# Interface variants of a minibinder against a Clostridioides difficile PRD protein

The target is a PRD domain-containing protein from Clostridioides difficile, and the sequence used may be just one domain of it. Its site is mostly helical, with aromatic and aliphatic side chains lying among acidic and basic ones.

Target sequence: MNAQLSEGHTLASDITKLIQEVLSIVRYHFRIEFHEESVFYYRFIMHLKFFAQRLLLDSAHEGETDKELLSIIKSKYNKEFECVVKIKNFIKKQYNYILTDDELIYLTIHLAKVVKDSNM

The starting design is a 94-residue minibinder that meets this site with its second and third helices.

Starting sequence: DLEEEYDAKMKELREAEKELKKMVKKAKKEGASKKRQKKVKDNLAFAQLSIKFLERQYQKWEATGGKDKKMEIDFGWVLGLFYEDIMADLEAVQ

Folding the sequences together gives this model.
Amino acid sequence: MNAQLSEGHTLASDITKLIQEVLSIVRYHFRIEFHEESVFYYRFIMHLKFFAQRLLLDSAHEGETDKELLSIIKSKYNKEFECVVKIKNFIKKQYNYILTDDELIYLTIHLAKVVKDSNM
Amino acid sequence: DLEEEYDAKMKELREAEKELKKMVKKAKKEGASKKRQKKVKDNLAFAQLSIKFLERQYQKWEATGGKDKKMEIDFGWVLGLFYEDIMADLEAVQ
């Protein structure tokens, strides 16, 4: 991953852009509007900020996966996982970063929570 | 100290899981609405999956001898966010 990708970008603006891109993927996939005043939305944004900072600073860890947990997550939250695969593919193409299985599990669990809240 | 925070928060999360299990059984026994039964079952499932994920992430950090500072900071954030979500879920169905 490139430190200081370009002269025209700051880390904060790049984090914001990444978050907005992920939120757009989610909105399109589920055809939802977020409850932006909700604590679950706030927490999802905090998760995305943390994730974006790690990704853009190339500080992510190689993760071991729990194959049992990954299988359960794919089965129970299959629509959410499909969305996270779209996010994975977008991030690989745009940022040359491959999400680890742990990051896929993490994002799927929290996406399921915020999507459930948005449908209420 | 992450070990102390983990132990304390996981104790509370496991108690929350135990309470959610009781609520699922109670909702079935009392013939609660389908909406109520689904809500408590979904909250239990979320708690169980989250606890398992947290345990695995902590075990990975322990395997480094507790020396991976990036992993330590990351897990601290993740633990806090899952804790708040699960405790909010428990409060919402009590």
């Amino acid at each position: 991953m490139n430190a200081q990708l370009s002269e025209g970008h700051t880390l904060a603006s790049d984090i914001t852009k990444l978050i907005q891109e992920v939120l757009s993927i989610v909105r399109y996939h589920f055809r939802i509007e977020f409850h932006e005043e909700s604590v679950f939305y706030y927490r999802f944004i905090m998760h995305l900020k943390f994730f974006a900072q790690r990704l853009l600073l190339d500080s992510a860890h190689e993760g071991e996966t729990d194959k049992e947990l990954l299988s359960i997550i794919k089965s129970k939250y299959n629509k959410e996982f499909e969305c996270v695969v779209k996010i994975k593919n977008f991030i690989k193409k745009q940022y040359n970063y491959i999400l680890t299985d742990d990051e896929l599990i993490y994002l799927t669990i929290h996406l399921a929570k915020v999507v459930k809240d948005s449908n209420m | 100290d992450l070990e102390e925070e983990y132990d304390a928060k996981m104790k509370e999360l496991r108690e929350a899981e135990k309470e959610l299990k009781k609520m699922v059984k109670k909702a079935k026994k009392e013939g609660a609405s389908k909406k109520r039964q689904k809500k408590v079952k979904d909250n239990l499932a979320f708690a169980q999956l989250s606890i398992k994920f947290l345990e695995r992430q902590y075990q990975k950090w322990e395997a480094t001898g507790g020396k991976d500072k990036k992993m330590e900071i990351d897990f601290g954030w993740v633990l806090g966010l899952f804790y708040e979500d699960i405790m909010a879920d428990l409060e919402a169905v009590q």

All structures and binding effects here are computed, and however plausible, none has been measured. Each variant carries one or more swaps in the binder and is compared with the working design, the best found so far.

## Hydrophobic contacts and their polar rim

L81N replaces a leucine that rests against target His47. Predicted stability is essentially unchanged, and the leucine stays. The new asparagine still touches that histidine and adds a hydrogen bond to it, perhaps offsetting the loss of hydrophobic surface and of the salt bridge from binder Lys52 to target Glu68.

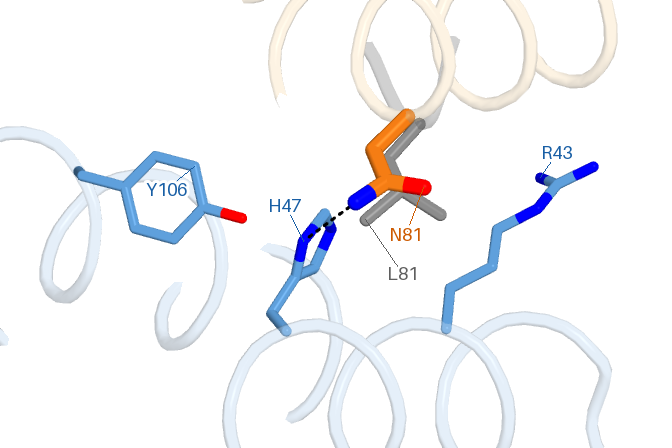
L81N near target Arg43, His47 and Tyr106, with the old side chain gray, the new one orange and target residues blue. Only one of the repeated predictions is pictured each time, with dashes for its possible hydrogen bonds; only those that persist from model to model count as bonds in the text.

The next variant combines L49W, D68E, D74Y and A88I. Binder Leu49 contacts target Ile73, Lys76 and Tyr77, and Asp74 pairs with target Arg54, while Asp68 and Ala88 only graze target His61 and Arg43, respectively. The set is predicted to destabilize the complex greatly, and no reliable pose emerges. Crowding by tryptophan or a lost salt bridge could be responsible.

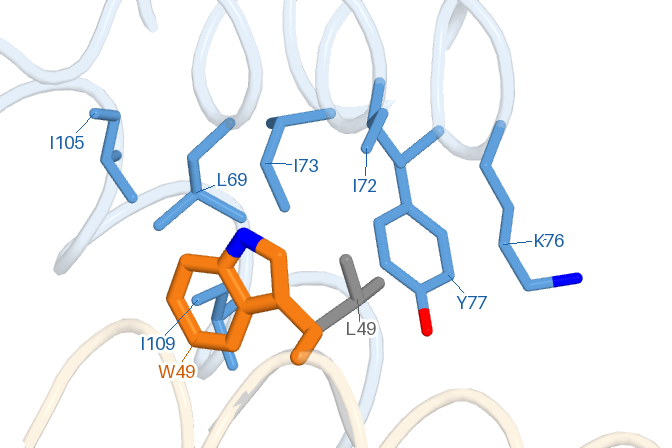
L49W, overlaid on the earlier pose, among target Ile73, Lys76 and Tyr77.

F46R, L49F, V78L and E84K alter binder Leu49 along with Phe46 (against target Ile109 and Lys113), Val78 (against target Tyr106) and Glu84 (paired with target Arg43). A large destabilization is predicted, and the binder cannot be placed with confidence. An arginine beside target Lys113 may be unfavorable, though its effect is not isolated.

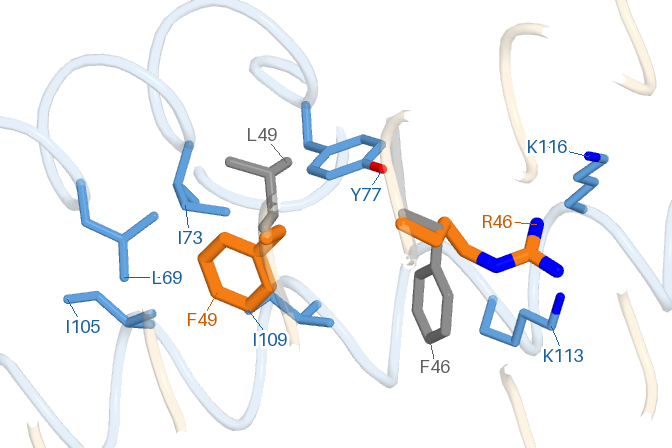
L49F and F46R, overlaid on the earlier pose, near target Ile73, Ile109 and Lys113.

Q57L exchanges a glutamine that hydrogen-bonds to target Asp102. This swap is predicted to destabilize the complex. Leucine finds no lasting partner, the pose shifts, and binder Lys52 loses its bridge to target Glu68. The hydrogen bond probably helps position the second helix.

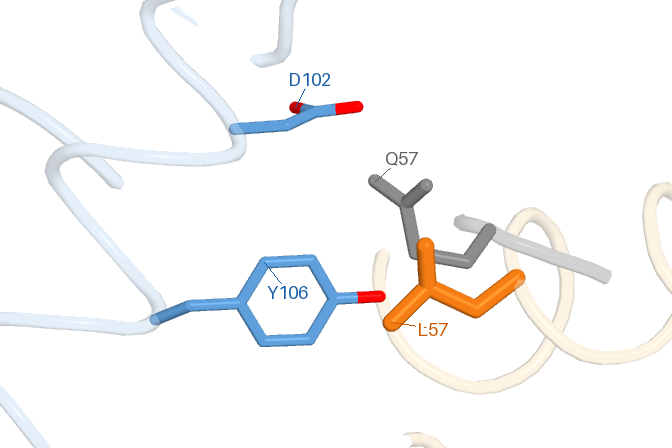
Q57L beside target Asp102 and Tyr106.

In K70Q, the original lysine lies against target Ser59 and His61. The complex is predicted to be much less stable. Glutamine only brushes target Phe50, and binder Lys60 loses its hydrogen bond to the backbone of target Glu64, suggesting a looser hold on this target loop.

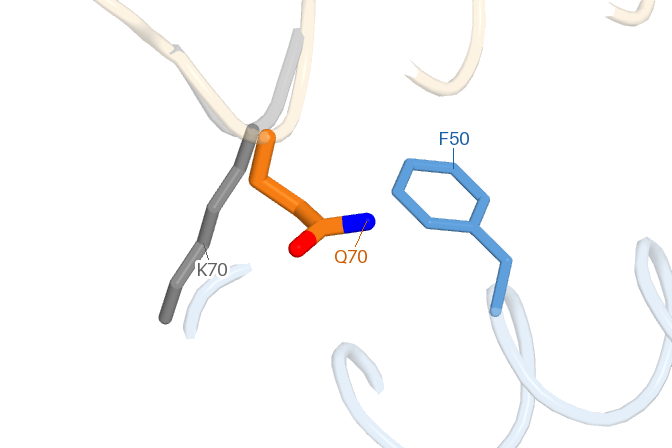
K70Q near target Phe50, with the old binder overlaid on the new pose.

L49Q, F53A, K60E and L81W come together. Besides binder Leu49 and Leu81, they change Phe53, which contacts target Leu69, Ile105 and Tyr106, and Lys60, which engages target Glu64 and Asp102. They are predicted to destabilize the complex severely, leaving no dependable pose. Lost hydrophobic packing and an acid facing target Asp102 are both plausible causes.

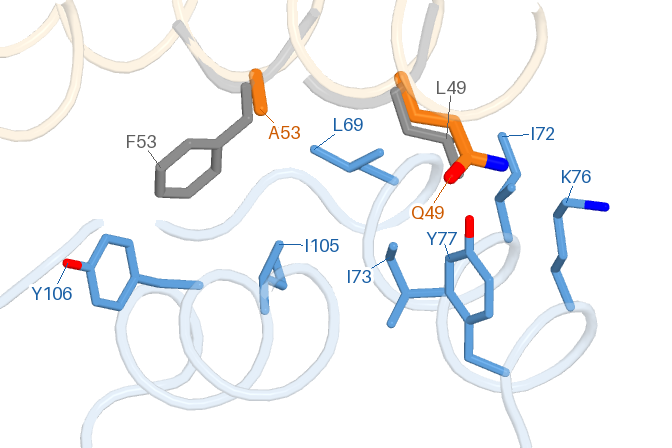
L49Q and F53A, overlaid on the earlier pose, near target Leu69, Ile73, Ile105 and Tyr106.

## The surfaces around target Arg43 and Tyr106

E84K, now alone, reverses the charge of a glutamate that forms a salt bridge with target Arg43. It is predicted to stabilize the complex and enters the working design. The lysine makes no persistent contact, but binder Asp85 now packs against target Arg43, and binder Asn43 hydrogen-bonds to target Lys113. The benefit seems indirect, perhaps because the neighboring aspartate no longer competes with the glutamate for the arginine.

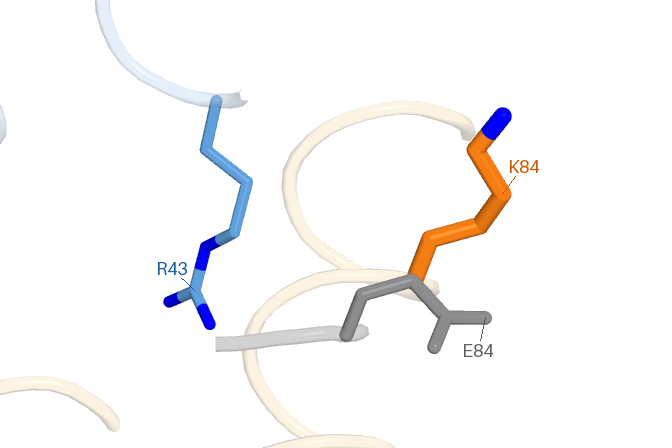
E84K beside target Arg43.

F53M replaces the ring that now touches target Leu69, Asp102, Ile105 and Tyr106. The prediction is a sharp loss of stability. Methionine retains only target Leu69 and Tyr106, and binder Asp42 stops packing against target Lys116. New polar contacts from binder Arg56 and Gln57 do not compensate, so a broad ring probably fills this patch better than a flexible chain.

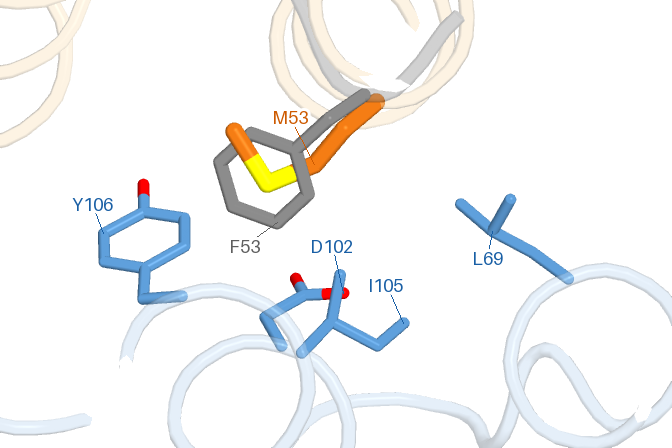
F53M among target Leu69, Asp102, Ile105 and Tyr106.

Binder Asp85 forms a salt bridge with target Arg43 and a hydrogen bond with target His47. Neutralizing it through D85N is predicted to destabilize the complex markedly. Asparagine makes only a hydrogen bond to the arginine, and binder Asp42 and Asn43 also lose contacts. Because the shape hardly changes, the missing charge is the likely cause.

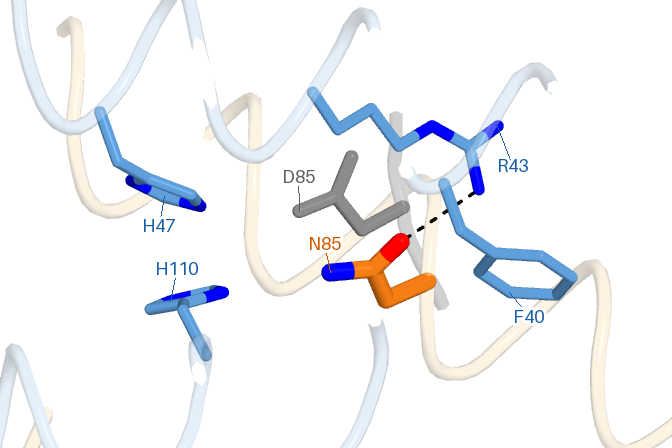
D85N with target Phe40, Arg43, His47 and His110.

K52M, F53Y, W77K and D89M span both helices. Alongside binder Phe53, Lys52 contacts target Glu68 and Leu69; Trp77 covers target Phe50, and Asp89 bridges to target Arg43 and Lys113. Together the swaps are predicted to stabilize the complex, and all four are carried forward. Binder Met52 keeps target Leu69, Tyr53 packs against target Leu69, Ile105 and Tyr106, Lys77 keeps target Phe50, and Met89 lies against target Phe40 and Lys113. Binder Arg56 takes over the bridge to target Glu68. New packing may outweigh the lost charge pairs, but no single swap can be credited.

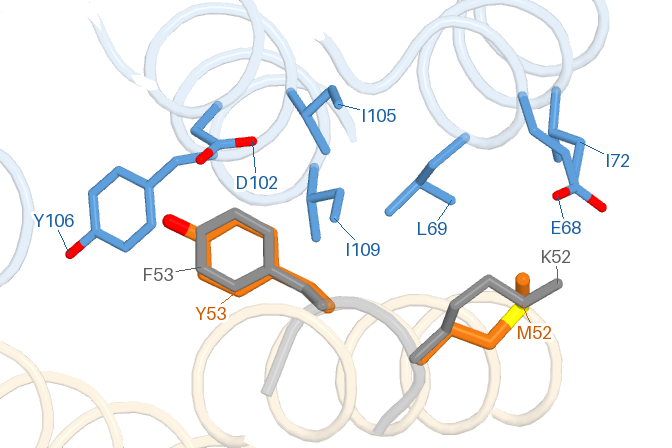
F53Y and K52M near target Glu68, Leu69, Ile105 and Tyr106.

F82M changes a ring set against target Tyr106 and His110. A more stable complex is predicted, so the methionine joins the working design. It touches the same residues, while binder Lys84 loses a contact with target Arg43. These contacts do not explain the gain, although a flexible chain may fit more easily.

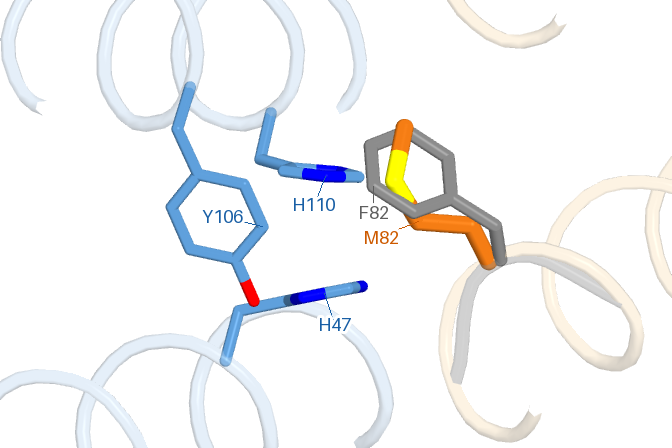
F82M beside target His47, Tyr106 and His110.

## The target's Lys113 helix and Phe50 flank

D42N, F46L, Y53F and R56Q all fall on the second helix. Binder Asp42 touches target Lys116, Phe46 meets target Ile109, His110 and Lys113, Tyr53 occupies its hydrophobic patch, and Arg56 bridges to target Asp66 and Glu68. This variant is predicted to destabilize the complex greatly and yields no trustworthy pose. Phenylalanine served at position 53 earlier, so suspicion falls more on the other swaps.

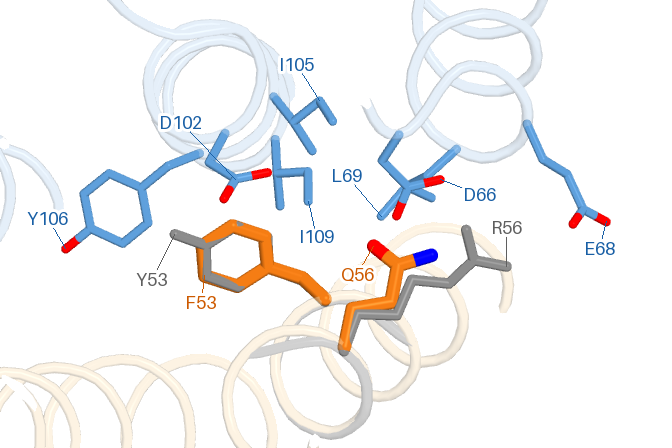
Y53F and R56Q, overlaid on the earlier pose, near target Asp66, Glu68, Leu69 and Tyr106.

F46Y adds a hydroxyl to the ring touching target Ile109, His110 and Lys113. The predicted effect is neutral, and phenylalanine is retained. Tyrosine loses the histidine contact but keeps the others, suggesting that the ring does the work.

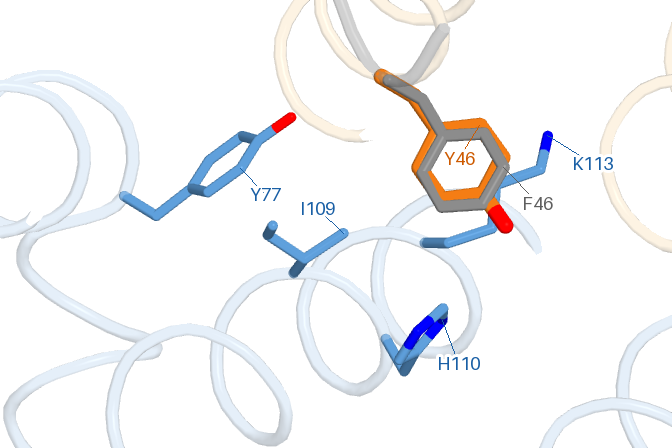
F46Y with target Tyr77, Ile109, His110 and Lys113.

K77E reverses the charge of the lysine lying on target Phe50. It is predicted neither to stabilize nor to destabilize the complex appreciably, and is not adopted. Glutamate rests on the same ring, so the contact probably depends more on side-chain carbons than on charge.

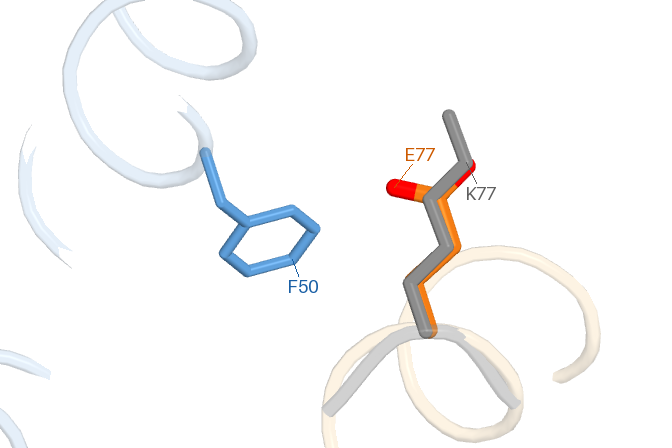
K77E beside target Phe50.

D42V, N43I and D74T next accompany F46Y. Binder Asp42 touches target Lys116, Asn43 hydrogen-bonds to target Lys113, and Asp74 pairs with target Arg54. Predicted stability falls steeply, with no credible pose. Since F46Y is neutral alone, the loss of polar partners for these basic residues is the likelier explanation.

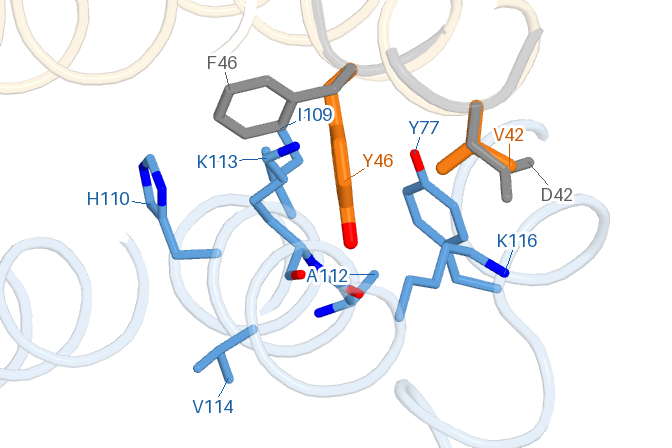
F46Y and D42V, overlaid on the earlier pose, near target Ile109, Lys113 and Lys116.

## The third helix against target Arg43, His47 and Arg54

Another variant joins F46Y to L81N, D85L and M89D. Binder Leu81 now packs against target Met46, His47 and Phe50, Asp85 engages target Arg43 and His47, and Met89 touches target Phe40 and Lys113. The combination is predicted to destabilize the complex strongly. Binder Asn81 hydrogen-bonds to target Arg43 and Asp89 pairs with target Lys113, but Leu85 merely packs against target Phe40 and Arg43, and binder Asp74 loses its salt bridge. D85L is the leading suspect, as the other new residues are tolerated in earlier designs.

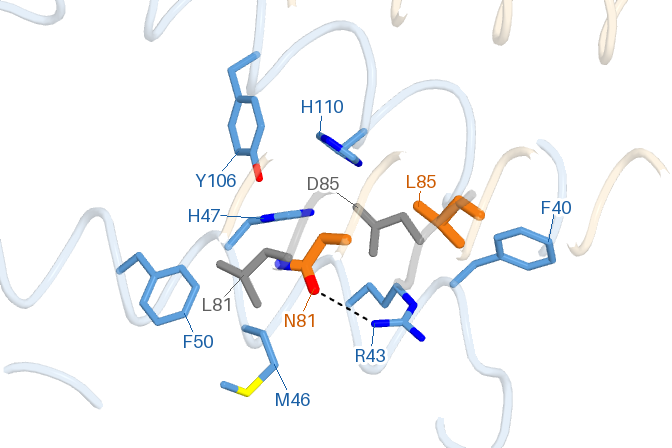
L81N and D85L near target Phe40, Arg43, Met46, His47 and Phe50.

D74E lengthens the acid paired with target Arg54. Little change in stability is predicted, and the working design keeps aspartate. Glutamate preserves both the packing and the salt bridge, so either length appears to suit the arginine.

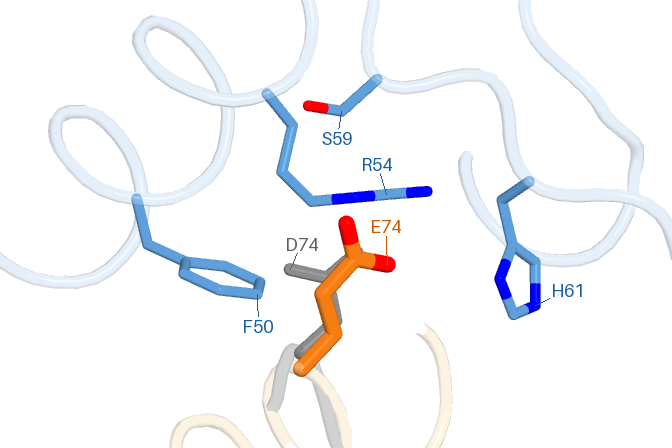
D74E with target Phe50, Arg54, Ser59 and His61.

L49Y, K77G, D85T and M89I replace binder Leu49, now against target Ile73, Tyr77 and Ile109, and the residues contacting target Phe50, Arg43 and Phe40, respectively. A far less stable complex is predicted, and the pose is unresolved. Added bulk at position 49, a glycine within a helix and the missing acid at position 85 could each contribute.

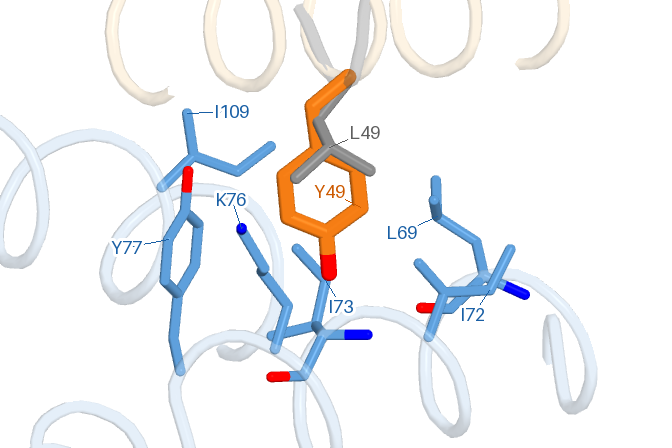
L49Y, overlaid on the earlier pose, among target Ile73, Tyr77 and Ile109.

D85Y puts a ring in place of the aspartate that engages target Arg43 and His47. It is predicted to destabilize the complex greatly. Tyrosine packs against target Phe40, Arg43 and Lys113 without the former polar bonds, and binder Leu81 loses its backbone hydrogen bond to target Arg43. Packing apparently cannot replace the charge here.

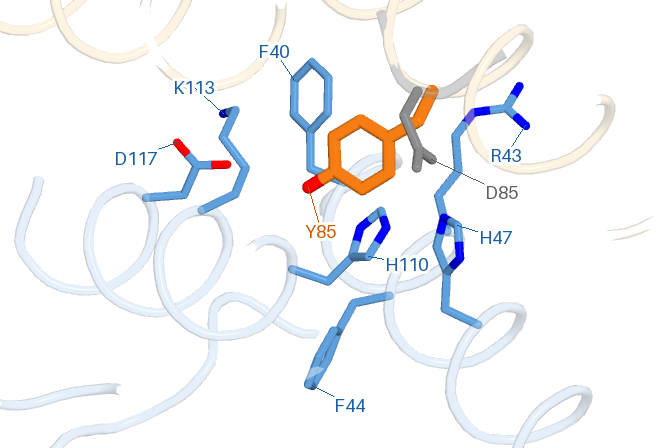
D85Y near target Phe40, Arg43, His47 and Lys113.

## The whole interface

The best design overall is the one produced by F82M, which also carries E84K, K52M, F53Y, W77K and D89M. Its complex is predicted to be far more stable than that of the starting design, and its interface is modelled with confidence.

Final sequence: DLEEEYDAKMKELREAEKELKKMVKKAKKEGASKKRQKKVKDNLAFAQLSIMYLERQYQKWEATGGKDKKMEIDFGKVLGLMYKDIMAMLEAVQ

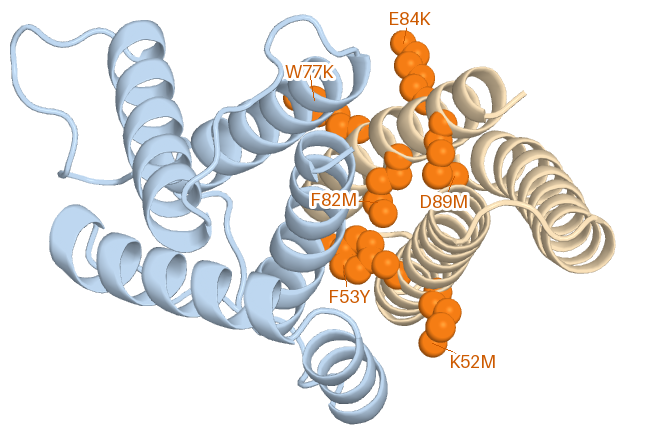
The final complex, with the target pale blue, the binder pale orange and side chains that differ from the start as orange spheres.

On the binder's second helix, the predictions favor an aromatic ring at position 53 against target Leu69, Ile105 and Tyr106, and a hydrogen-bond donor at 57 for target Asp102. Position 46 accepts phenylalanine or tyrosine. Binder Leu49 and the polar contacts of Asp42, Asn43, Arg56 and Lys60 seem worth keeping, although they are changed only in combinations.

On the third helix, the clearest predicted preference is for aspartate at 85, facing target Arg43 and His47. Either acid serves at 74 opposite target Arg54. Methionine is favored over phenylalanine at 82 and lysine over glutamate at 84, while methionine at 89 has support only as part of a group. Position 77 tolerates either charge, and 81 accepts asparagine in the starting design. Lysine is preferred to glutamine at 70 in that design too, although it is not among the final contacts.

The predictions argue against neutralizing binder Asp85, trading the ring at 53 for a flexible chain, making 57 hydrophobic, or removing several polar partners of the target's charged residues at once.